Substitutions at an antibody interface with a Nocardia protein

The target is a DUF6968 domain-containing protein from Nocardia, possibly one domain of it: MPITWELGEPIAVRTLHRGEEAVTVEIGRPRPYMESEDFFCPFRIKGTELLDEGYTVGVDSVQALTLTLARIGDVLAASGDGYTYLGGEDLGFPRSSG

The starting antibody Fv, with heavy chain (HC) and light chain (LC) each numbered sequentially: VH: EVQLQQSGPGLVKPSQTLSLTCAISGDSITHIFFAWNWIRQSPSRGLEWLGRTRYFSYFVNDYAVSVKSRITINPDTSKNQFSLQLNSVTPEDTAVYYCARADLGFTSLFGHDLFEVWGQGTMVTVSS VL: QAVVTQPASVSGSPGQSITISCTGTSSDIGNKMFVSWYQQHPGKAPKLIIYENSRRASGISYRFSGSKSGNTASLTISGLQAEDEANYYCSSGSRKLSFGGGTKVTVL

Modelled complex:
Amino acid sequence: MPITWELGEPIAVRTLHRGEEAVTVEIGRPRPYMESEDFFCPFRIKGTELLDEGYTVGVDSVQALTLTLARIGDVLAASGDGYTYLGGEDLGFPRSSG
Amino acid sequence: EVQLQQSGPGLVKPSQTLSLTCAISGDSITHIFFAWNWIRQSPSRGLEWLGRTRYFSYFVNDYAVSVKSRITINPDTSKNQFSLQLNSVTPEDTAVYYCARADLGFTSLFGHDLFEVWGQGTMVTVSS
Amino acid sequence: QAVVTQPASVSGSPGQSITISCTGTSSDIGNKMFVSWYQQHPGKAPKLIIYENSRRASGISYRFSGSKSGNTASLTISGLQAEDEANYYCSSGSRKLSFGGGTKVTVL
């Protein structure tokens, strides 16, 4: 996972819960993807332990960020872990299908 | 399970247009995390990436420089498929043509591979 | 046009390790481009085995490893087995891909 370890200072953070466990979603700054004209946007999801990390690639930094937010939304939904945000079931992330 | 099913004629005359179609099942052509590619293979040139289409608000196409003047890739959201058109073909365009899905990202929990899903291949011969 | 070069063939005996090189310019490979590797058996579509220089695809044996140094990427197959006899292709790029010419691996 060479690129995701360079998350740096998160540009955005959201705290979710699954039961009593706090789960933090951290989003890193979109950065140039290799020597291509693309950008990637890293993310990390952790509770008491690391739950997931990754990135998405977009044609510019805005698209990379938007796609990473949707990827996070899809990952959380696919987990089946019953995450809540501010006590509700809507986690406030965009989704790839909606 | 995601599957790609190719169709199209296997014989095309020189100077005409090669047309192939790739139908997608188990996924959507508008799935924002993926790109939909055409790749061909011949004994003389091996594997050759031709181009791709991807969707985010709009379809955006990228084409290999070697064929850019002759190639068009057309997505069709209503049929969940994408096509390849290659104009003005010559015998040097004789090849097995593949469509393939590429993931545009990675998560450690749900790992992705770049061209993991391929169509079955279509042998296209360009001959009089 | 693709400017990445592979040897035409490599052979080894069962149990040995072999390495396939993929060499290009600094703009084709260098330290700033991802390299992937594909395995292809006769009559079948290529199968991704390594991506992002060294990451194994899902379900790929630990006998396959990838690395990159300077302008050369390498695929190493350890513990060579009869089923490893196939053609192997490297690719470089993230959006406009280039493939190498392929390497036929023969298991003696």

Every structure here, and every gain, loss or lack of change, is computed rather than measured.

The first mutant combines G to A at HC position 105 with S to G at LC position 94. It ranks far worse than the starting design, our baseline, and yields no reliable model of the complex. HC G105 lies near target Y55, T56 and R71, where even a methyl group may alter the loop's fit. LC S94 rests against target Y33, so either change could be responsible.

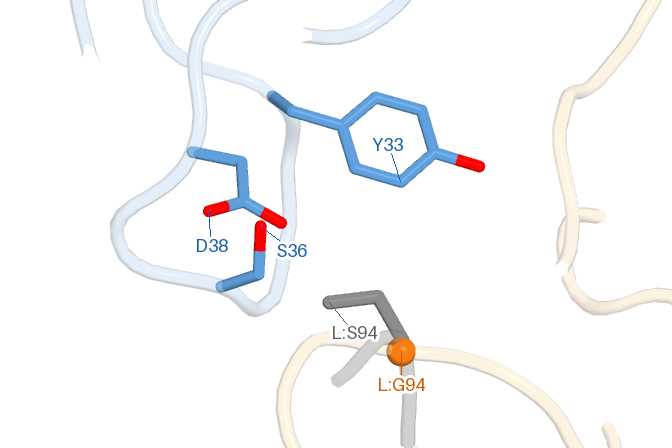
S to G at LC position 94 near target Y33, S36 and D38, with the old side chain gray, the new orange and the target blue. Only one of the repeated predictions is pictured each time, with dashes for its possible hydrogen bonds; some don't hold up in repeat predictions, and the text doesn't count them.

Next come I to V at HC position 32, F to L at HC 33, S to D at LC 26 and K to V at LC 32. The result is far worse, with an uncertain binding position. In the baseline, HC I32 and F33 cover target L67, and F33 extends along that helix to A70, R71 and D74. Smaller side chains plausibly cover it less well. LC K32 also had contacts at stake, with target E35.

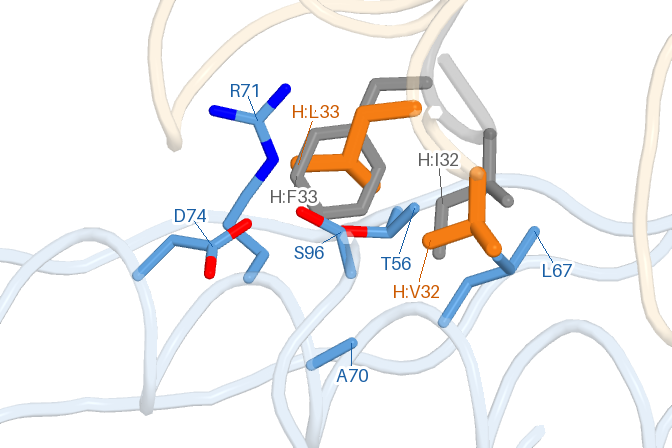
F to L at HC 33 and I to V at HC 32, with target L67, A70 and R71.

With D to E at HC position 103 and M to W at LC position 33, the ranking falls sharply and no dependable complex emerges. HC D103 forms a salt bridge with target R71; glutamate keeps the charge but may misplace it. Alternatively, tryptophan may be too bulky beside target M34 and E35.

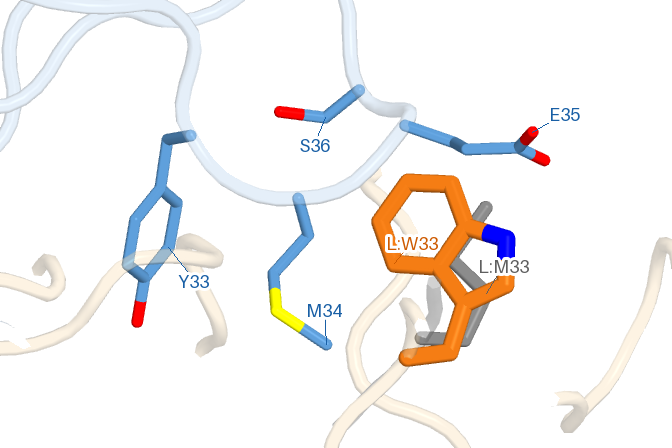
M to W at LC 33, overlaid on the baseline pose, near target M34 and E35.

Consider F to Q at HC position 33, G to M at HC 105, T to E at HC 107 and F to I at LC 34. This mutant ranks far worse and cannot be placed with confidence. It removes the rings that meet the target helix and target Y33 and M34, and puts an acid where HC T107 neighbors target D52 and E53. Lost packing and charge repulsion are both possible.

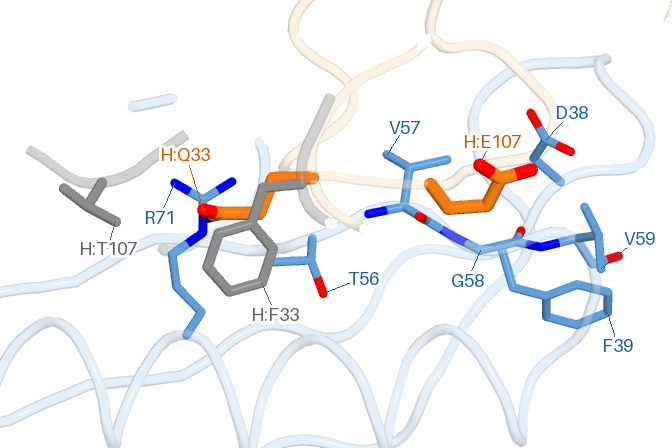
F to Q at HC 33 and T to E at HC 107, overlaid on the baseline pose, with target D38, V57 and R71.

Pairing F to H at HC position 33 with L to F at HC 109 gives a far worse rank, again without a trustworthy structure. Histidine is a more polar partner for target L67 and A70, while a ring at 109 might disturb the backbone hydrogen bond to target D52.

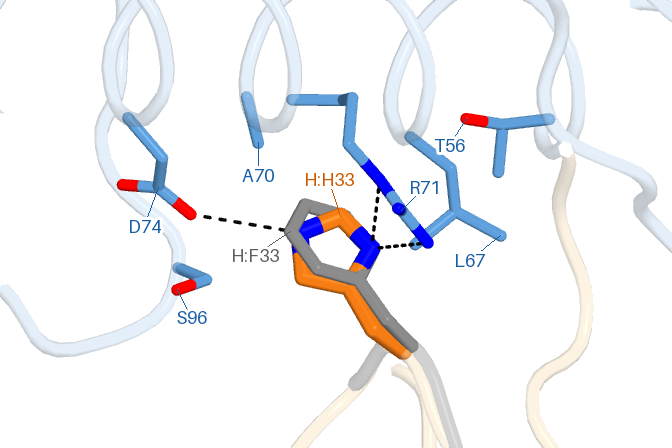
F to H at HC 33, with target L67, A70, R71 and D74.

Three HC substitutions follow: I to W at position 32, A to K at 102 and S to Y at 108. The mutant ranks better and becomes the baseline. HC W32 retains target L67 and S96 and adds A70, suggesting useful extra nonpolar coverage. HC Y108 gives up serine's side-chain hydrogen bonds but keeps the backbone bonds to target D52 and E53. HC K102 makes no stable contact. None of the three is tested alone.

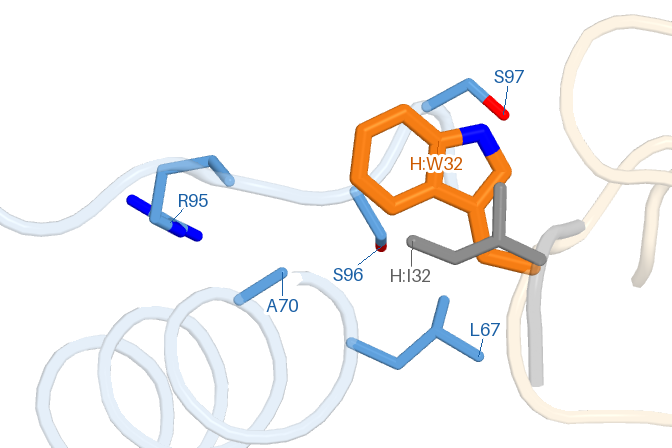
I to W at HC 32, with target L67, A70 and S96.

F to L at HC position 33, together with G to V at HC 105, ranks worse. Leucine keeps target S96 but loses the helix. Valine presses against target T56 and R71, while the HC D103 salt bridge to R71 and the HC Y108 bond to target D52 disappear. The new packing apparently does not compensate.

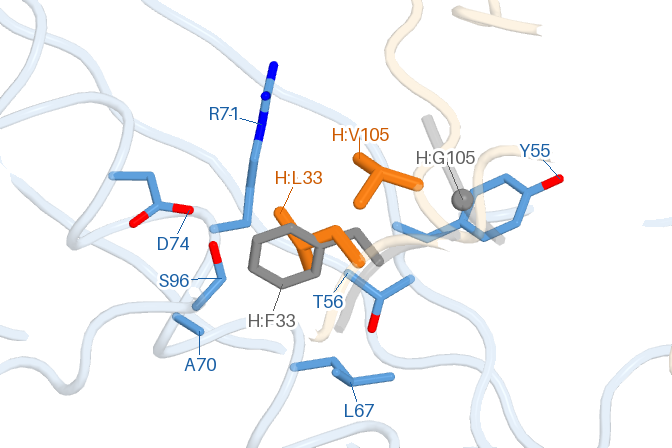
F to L at HC 33 and G to V at HC 105, with target T56, L67 and R71.

Now take G to L at HC position 105, F to Y at LC 34 and R to N at LC 95. The ranking is worse. HC L105 meets target T56 and R71, and LC Y34 exchanges target T4, Y33 and M34 for Y55. LC N95 hydrogen-bonds to target D38, but a neutral amide cannot replace arginine's salt bridges to E37 and D38, which may matter.

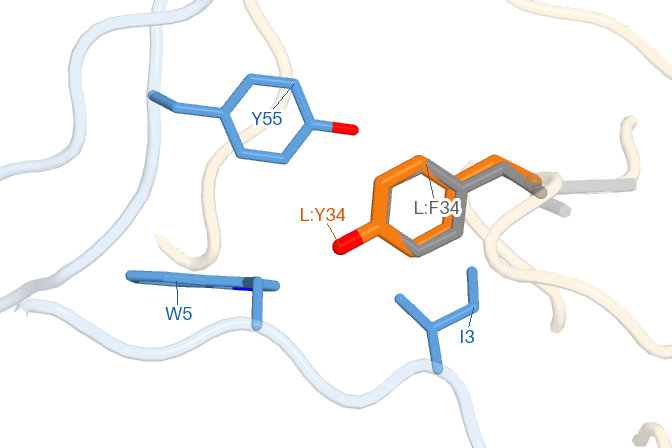
F to Y at LC 34, with the old binder overlaid on the new pose, near target I3, W5 and Y55.

Another mutant carries R to Y at HC position 54, L to E at HC 104, G to S at HC 105 and N to S at LC 31. It ranks worse. Tyrosine loses arginine's hydrogen bond to target Q63, whereas HC E104 preserves the backbone bond to target V57. HC S105 gains a bond to target R71, but HC T107 and Y108 lose theirs to target D52, perhaps a poor trade.

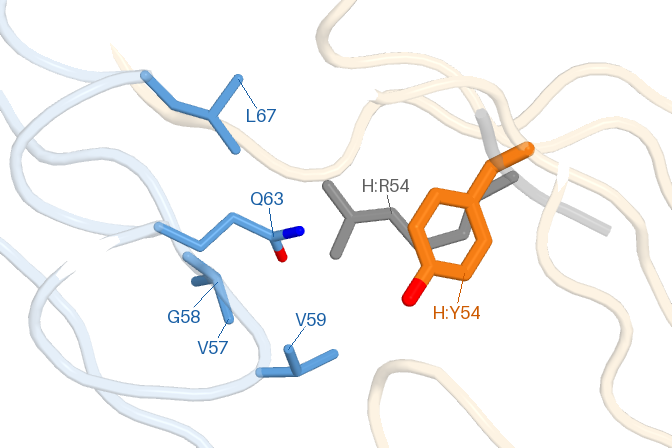
R to Y at HC 54, with target V59 and Q63.

H to N at HC position 31, W to H at HC 32, L to I at HC 104 and M to N at LC 33 together rank far worse. HC N31 loses contact with target G98, and HC H32 keeps only target L67. HC I104 lacks the backbone bond to target V57, and LC N33 merely grazes target M34. Reduced helix coverage is one plausible cause.

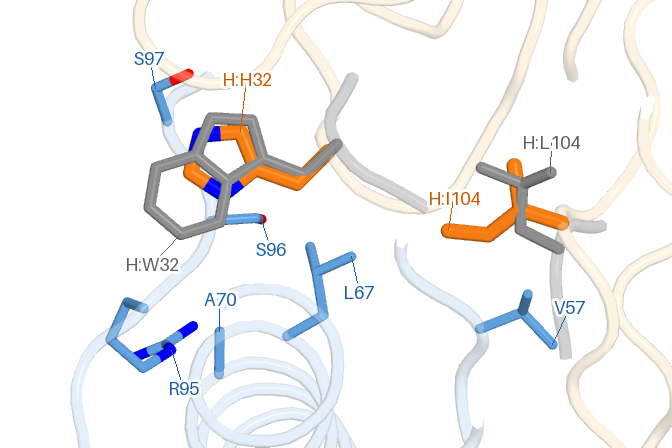
W to H at HC 32 and L to I at HC 104, with target V57, L67 and A70.

The next mutant has F to Y at HC position 33, G to R at HC 105, Y to W at HC 108 and F to R at LC 34. It ranks far worse. HC R105 gains a salt bridge to target D74, but the antibody shifts, breaking the HC D103 bridge to target R71 and the HC F106 backbone bond to target Y55. HC Y33 leaves target L67, HC W108 leaves target D52, and LC R34 finds no steady partner. One attractive charge pair seems unable to offset this disruption.

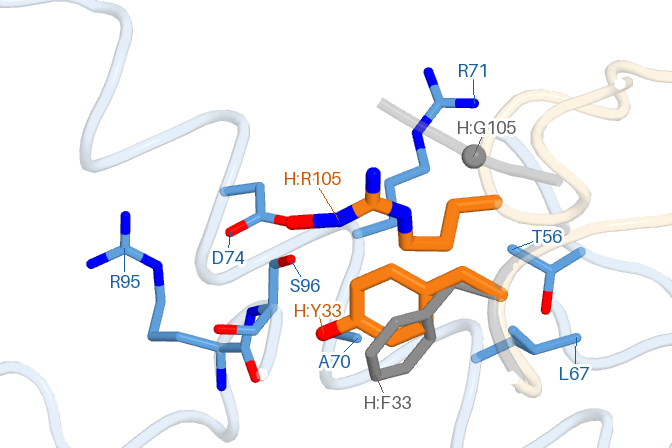
F to Y at HC 33 and G to R at HC 105, with the old binder overlaid on the new pose, near target R71, D74 and S96.

N to G at LC position 31 and M to G at LC 33 rank better, and both enter the baseline. Locally, contact decreases: position 31 leaves the target's N-terminus and position 33 only brushes target M34. Elsewhere, HC R52 and R54 gain salt bridges to target D38, and HC V60 reaches target V59. Trimming this LC loop may let the heavy chain settle more favorably.

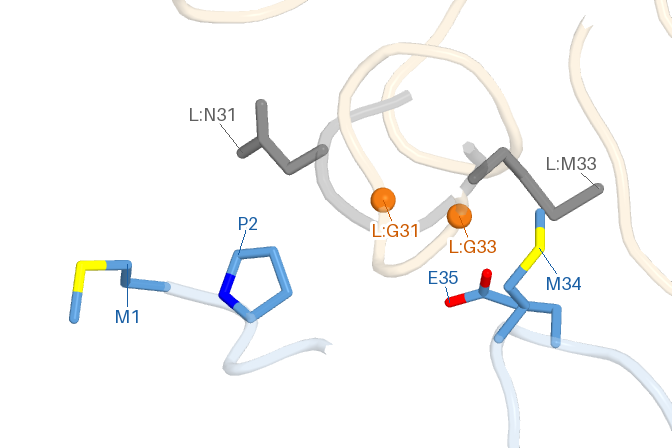
M to G at LC 33 and N to G at LC 31, with target M1, P2, M34 and E35.

Against this baseline, R to Y at HC position 54 with G to L at HC 105 ranks far worse. Tyrosine cannot make the salt bridge to target D38. Leucine lies against target D38, V57 and G58 in a displaced complex that also loses the HC R52 and D103 salt bridges. Lost charge and added bulk may both contribute.

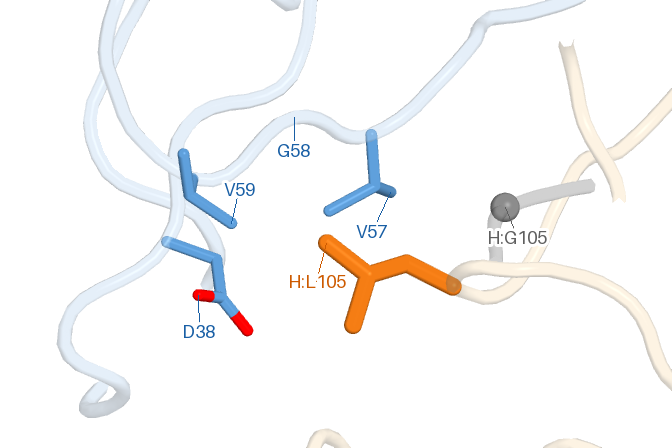
G to L at HC 105, with the old binder overlaid on the new pose, near target D38, V57 and G58.

A far worse rank also follows F to E at HC position 56, D to M at HC 103, D to Y at LC 28 and R to F at LC 55. No convincing complex is predicted. HC F56 had covered target Q63, T66 and L67, and HC D103 had paired with target R71. Those losses are likelier causes than the LC changes, at positions without lasting target contact.

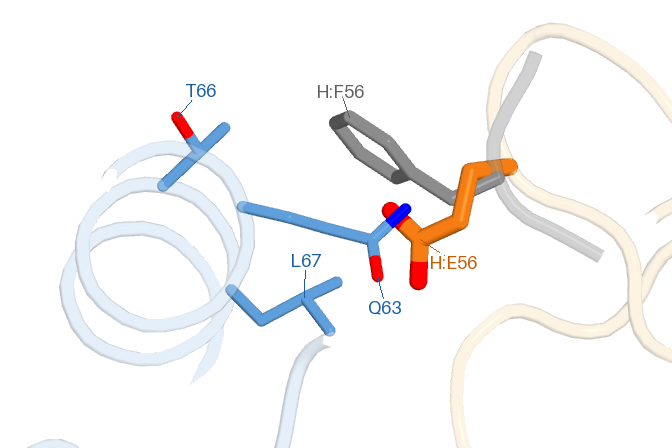
F to E at HC 56, with target Q63, T66 and L67.

When R to Y at HC position 54 accompanies L to D at HC 104, the mutant ranks far worse. Position 104 stays in marginal contact with target Y55 and V57. Both HC arginine bridges to target D38 vanish, as does HC V60's contact with target V59. This points toward position 54, although aspartate could also unsettle its own loop.

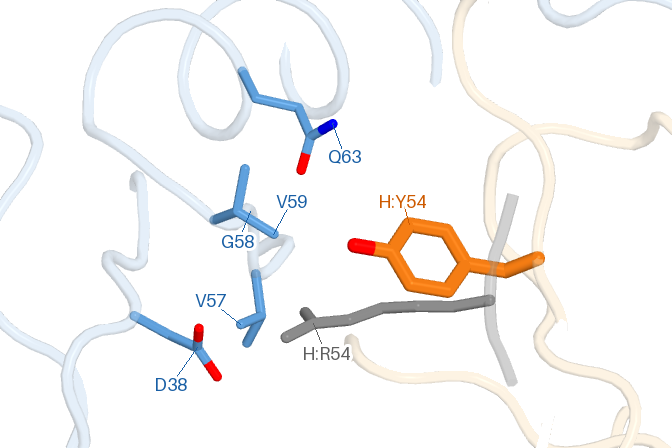
R to Y at HC 54, with target D38, V59 and Q63.

T to S at HC position 107, F to E at HC 110, L to G at HC 114 and G to D at LC 93 rank better and are carried forward. HC S107 keeps the hydrogen bond to target D52. HC E110 retains target V75 but loses A78, while HC L109 now reaches V75 too. HC G114 has no stable contact, LC D93 only skims target Y33 and Y55, and LC S94 loses its packing. These contacts do not clearly explain the gain.

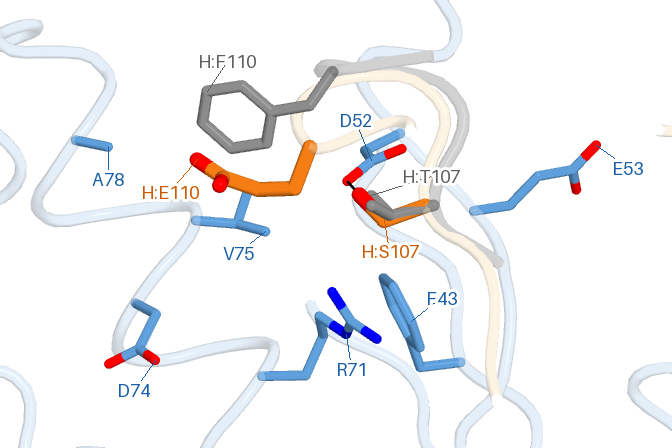
T to S at HC 107 and F to E at HC 110, with target D52, V75 and A78.

This mutant is the best overall, ranking far better than the start, with a confidently predicted interface: VH: EVQLQQSGPGLVKPSQTLSLTCAISGDSITHWFFAWNWIRQSPSRGLEWLGRTRYFSYFVNDYAVSVKSRITINPDTSKNQFSLQLNSVTPEDTAVYYCARKDLGFSYLEGHDGFEVWGQGTMVTVSS VL: QAVVTQPASVSGSPGQSITISCTGTSSDIGGKGFVSWYQQHPGKAPKLIIYENSRRASGISYRFSGSKSGNTASLTISGLQAEDEANYYCSSDSRKLSFGGGTKVTVL

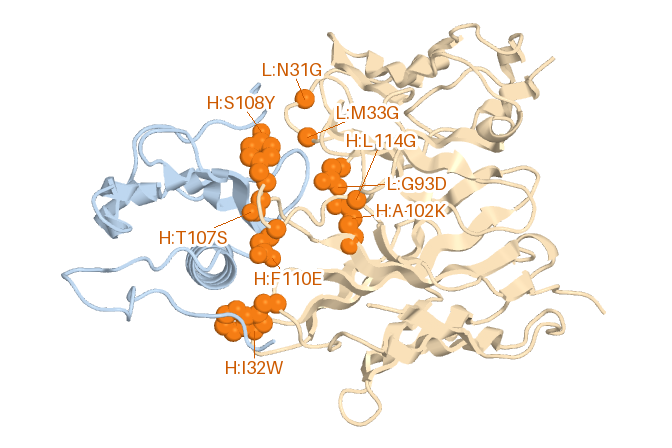
The final complex, with the target pale blue, the binder pale orange and side chains that differ from the start as orange spheres.

What does this target want? The predictions favor large, nonpolar aromatic side chains at HC 32, 33 and 56, covering the target helix around L67 and A70, and phenylalanine at LC 34, near target T4, W5 and Y55. They favor complementary charges: aspartate at HC 103 for target R71, and arginines at HC 52 and 54 for target D38. HC 106 to 109 fit along target D52 to Y55, largely through backbone hydrogen bonds, with a small hydroxyl side chain at 107 for D52. Glycines suit LC 31 and 33.

The predictions discourage smaller or more polar replacements for the helix-facing rings, tyrosine at HC 54, and any side chain at HC 105, where every replacement for glycine appears in a lower-ranking mutant. Since substitutions always come in groups, these preferences are inferences about individual positions.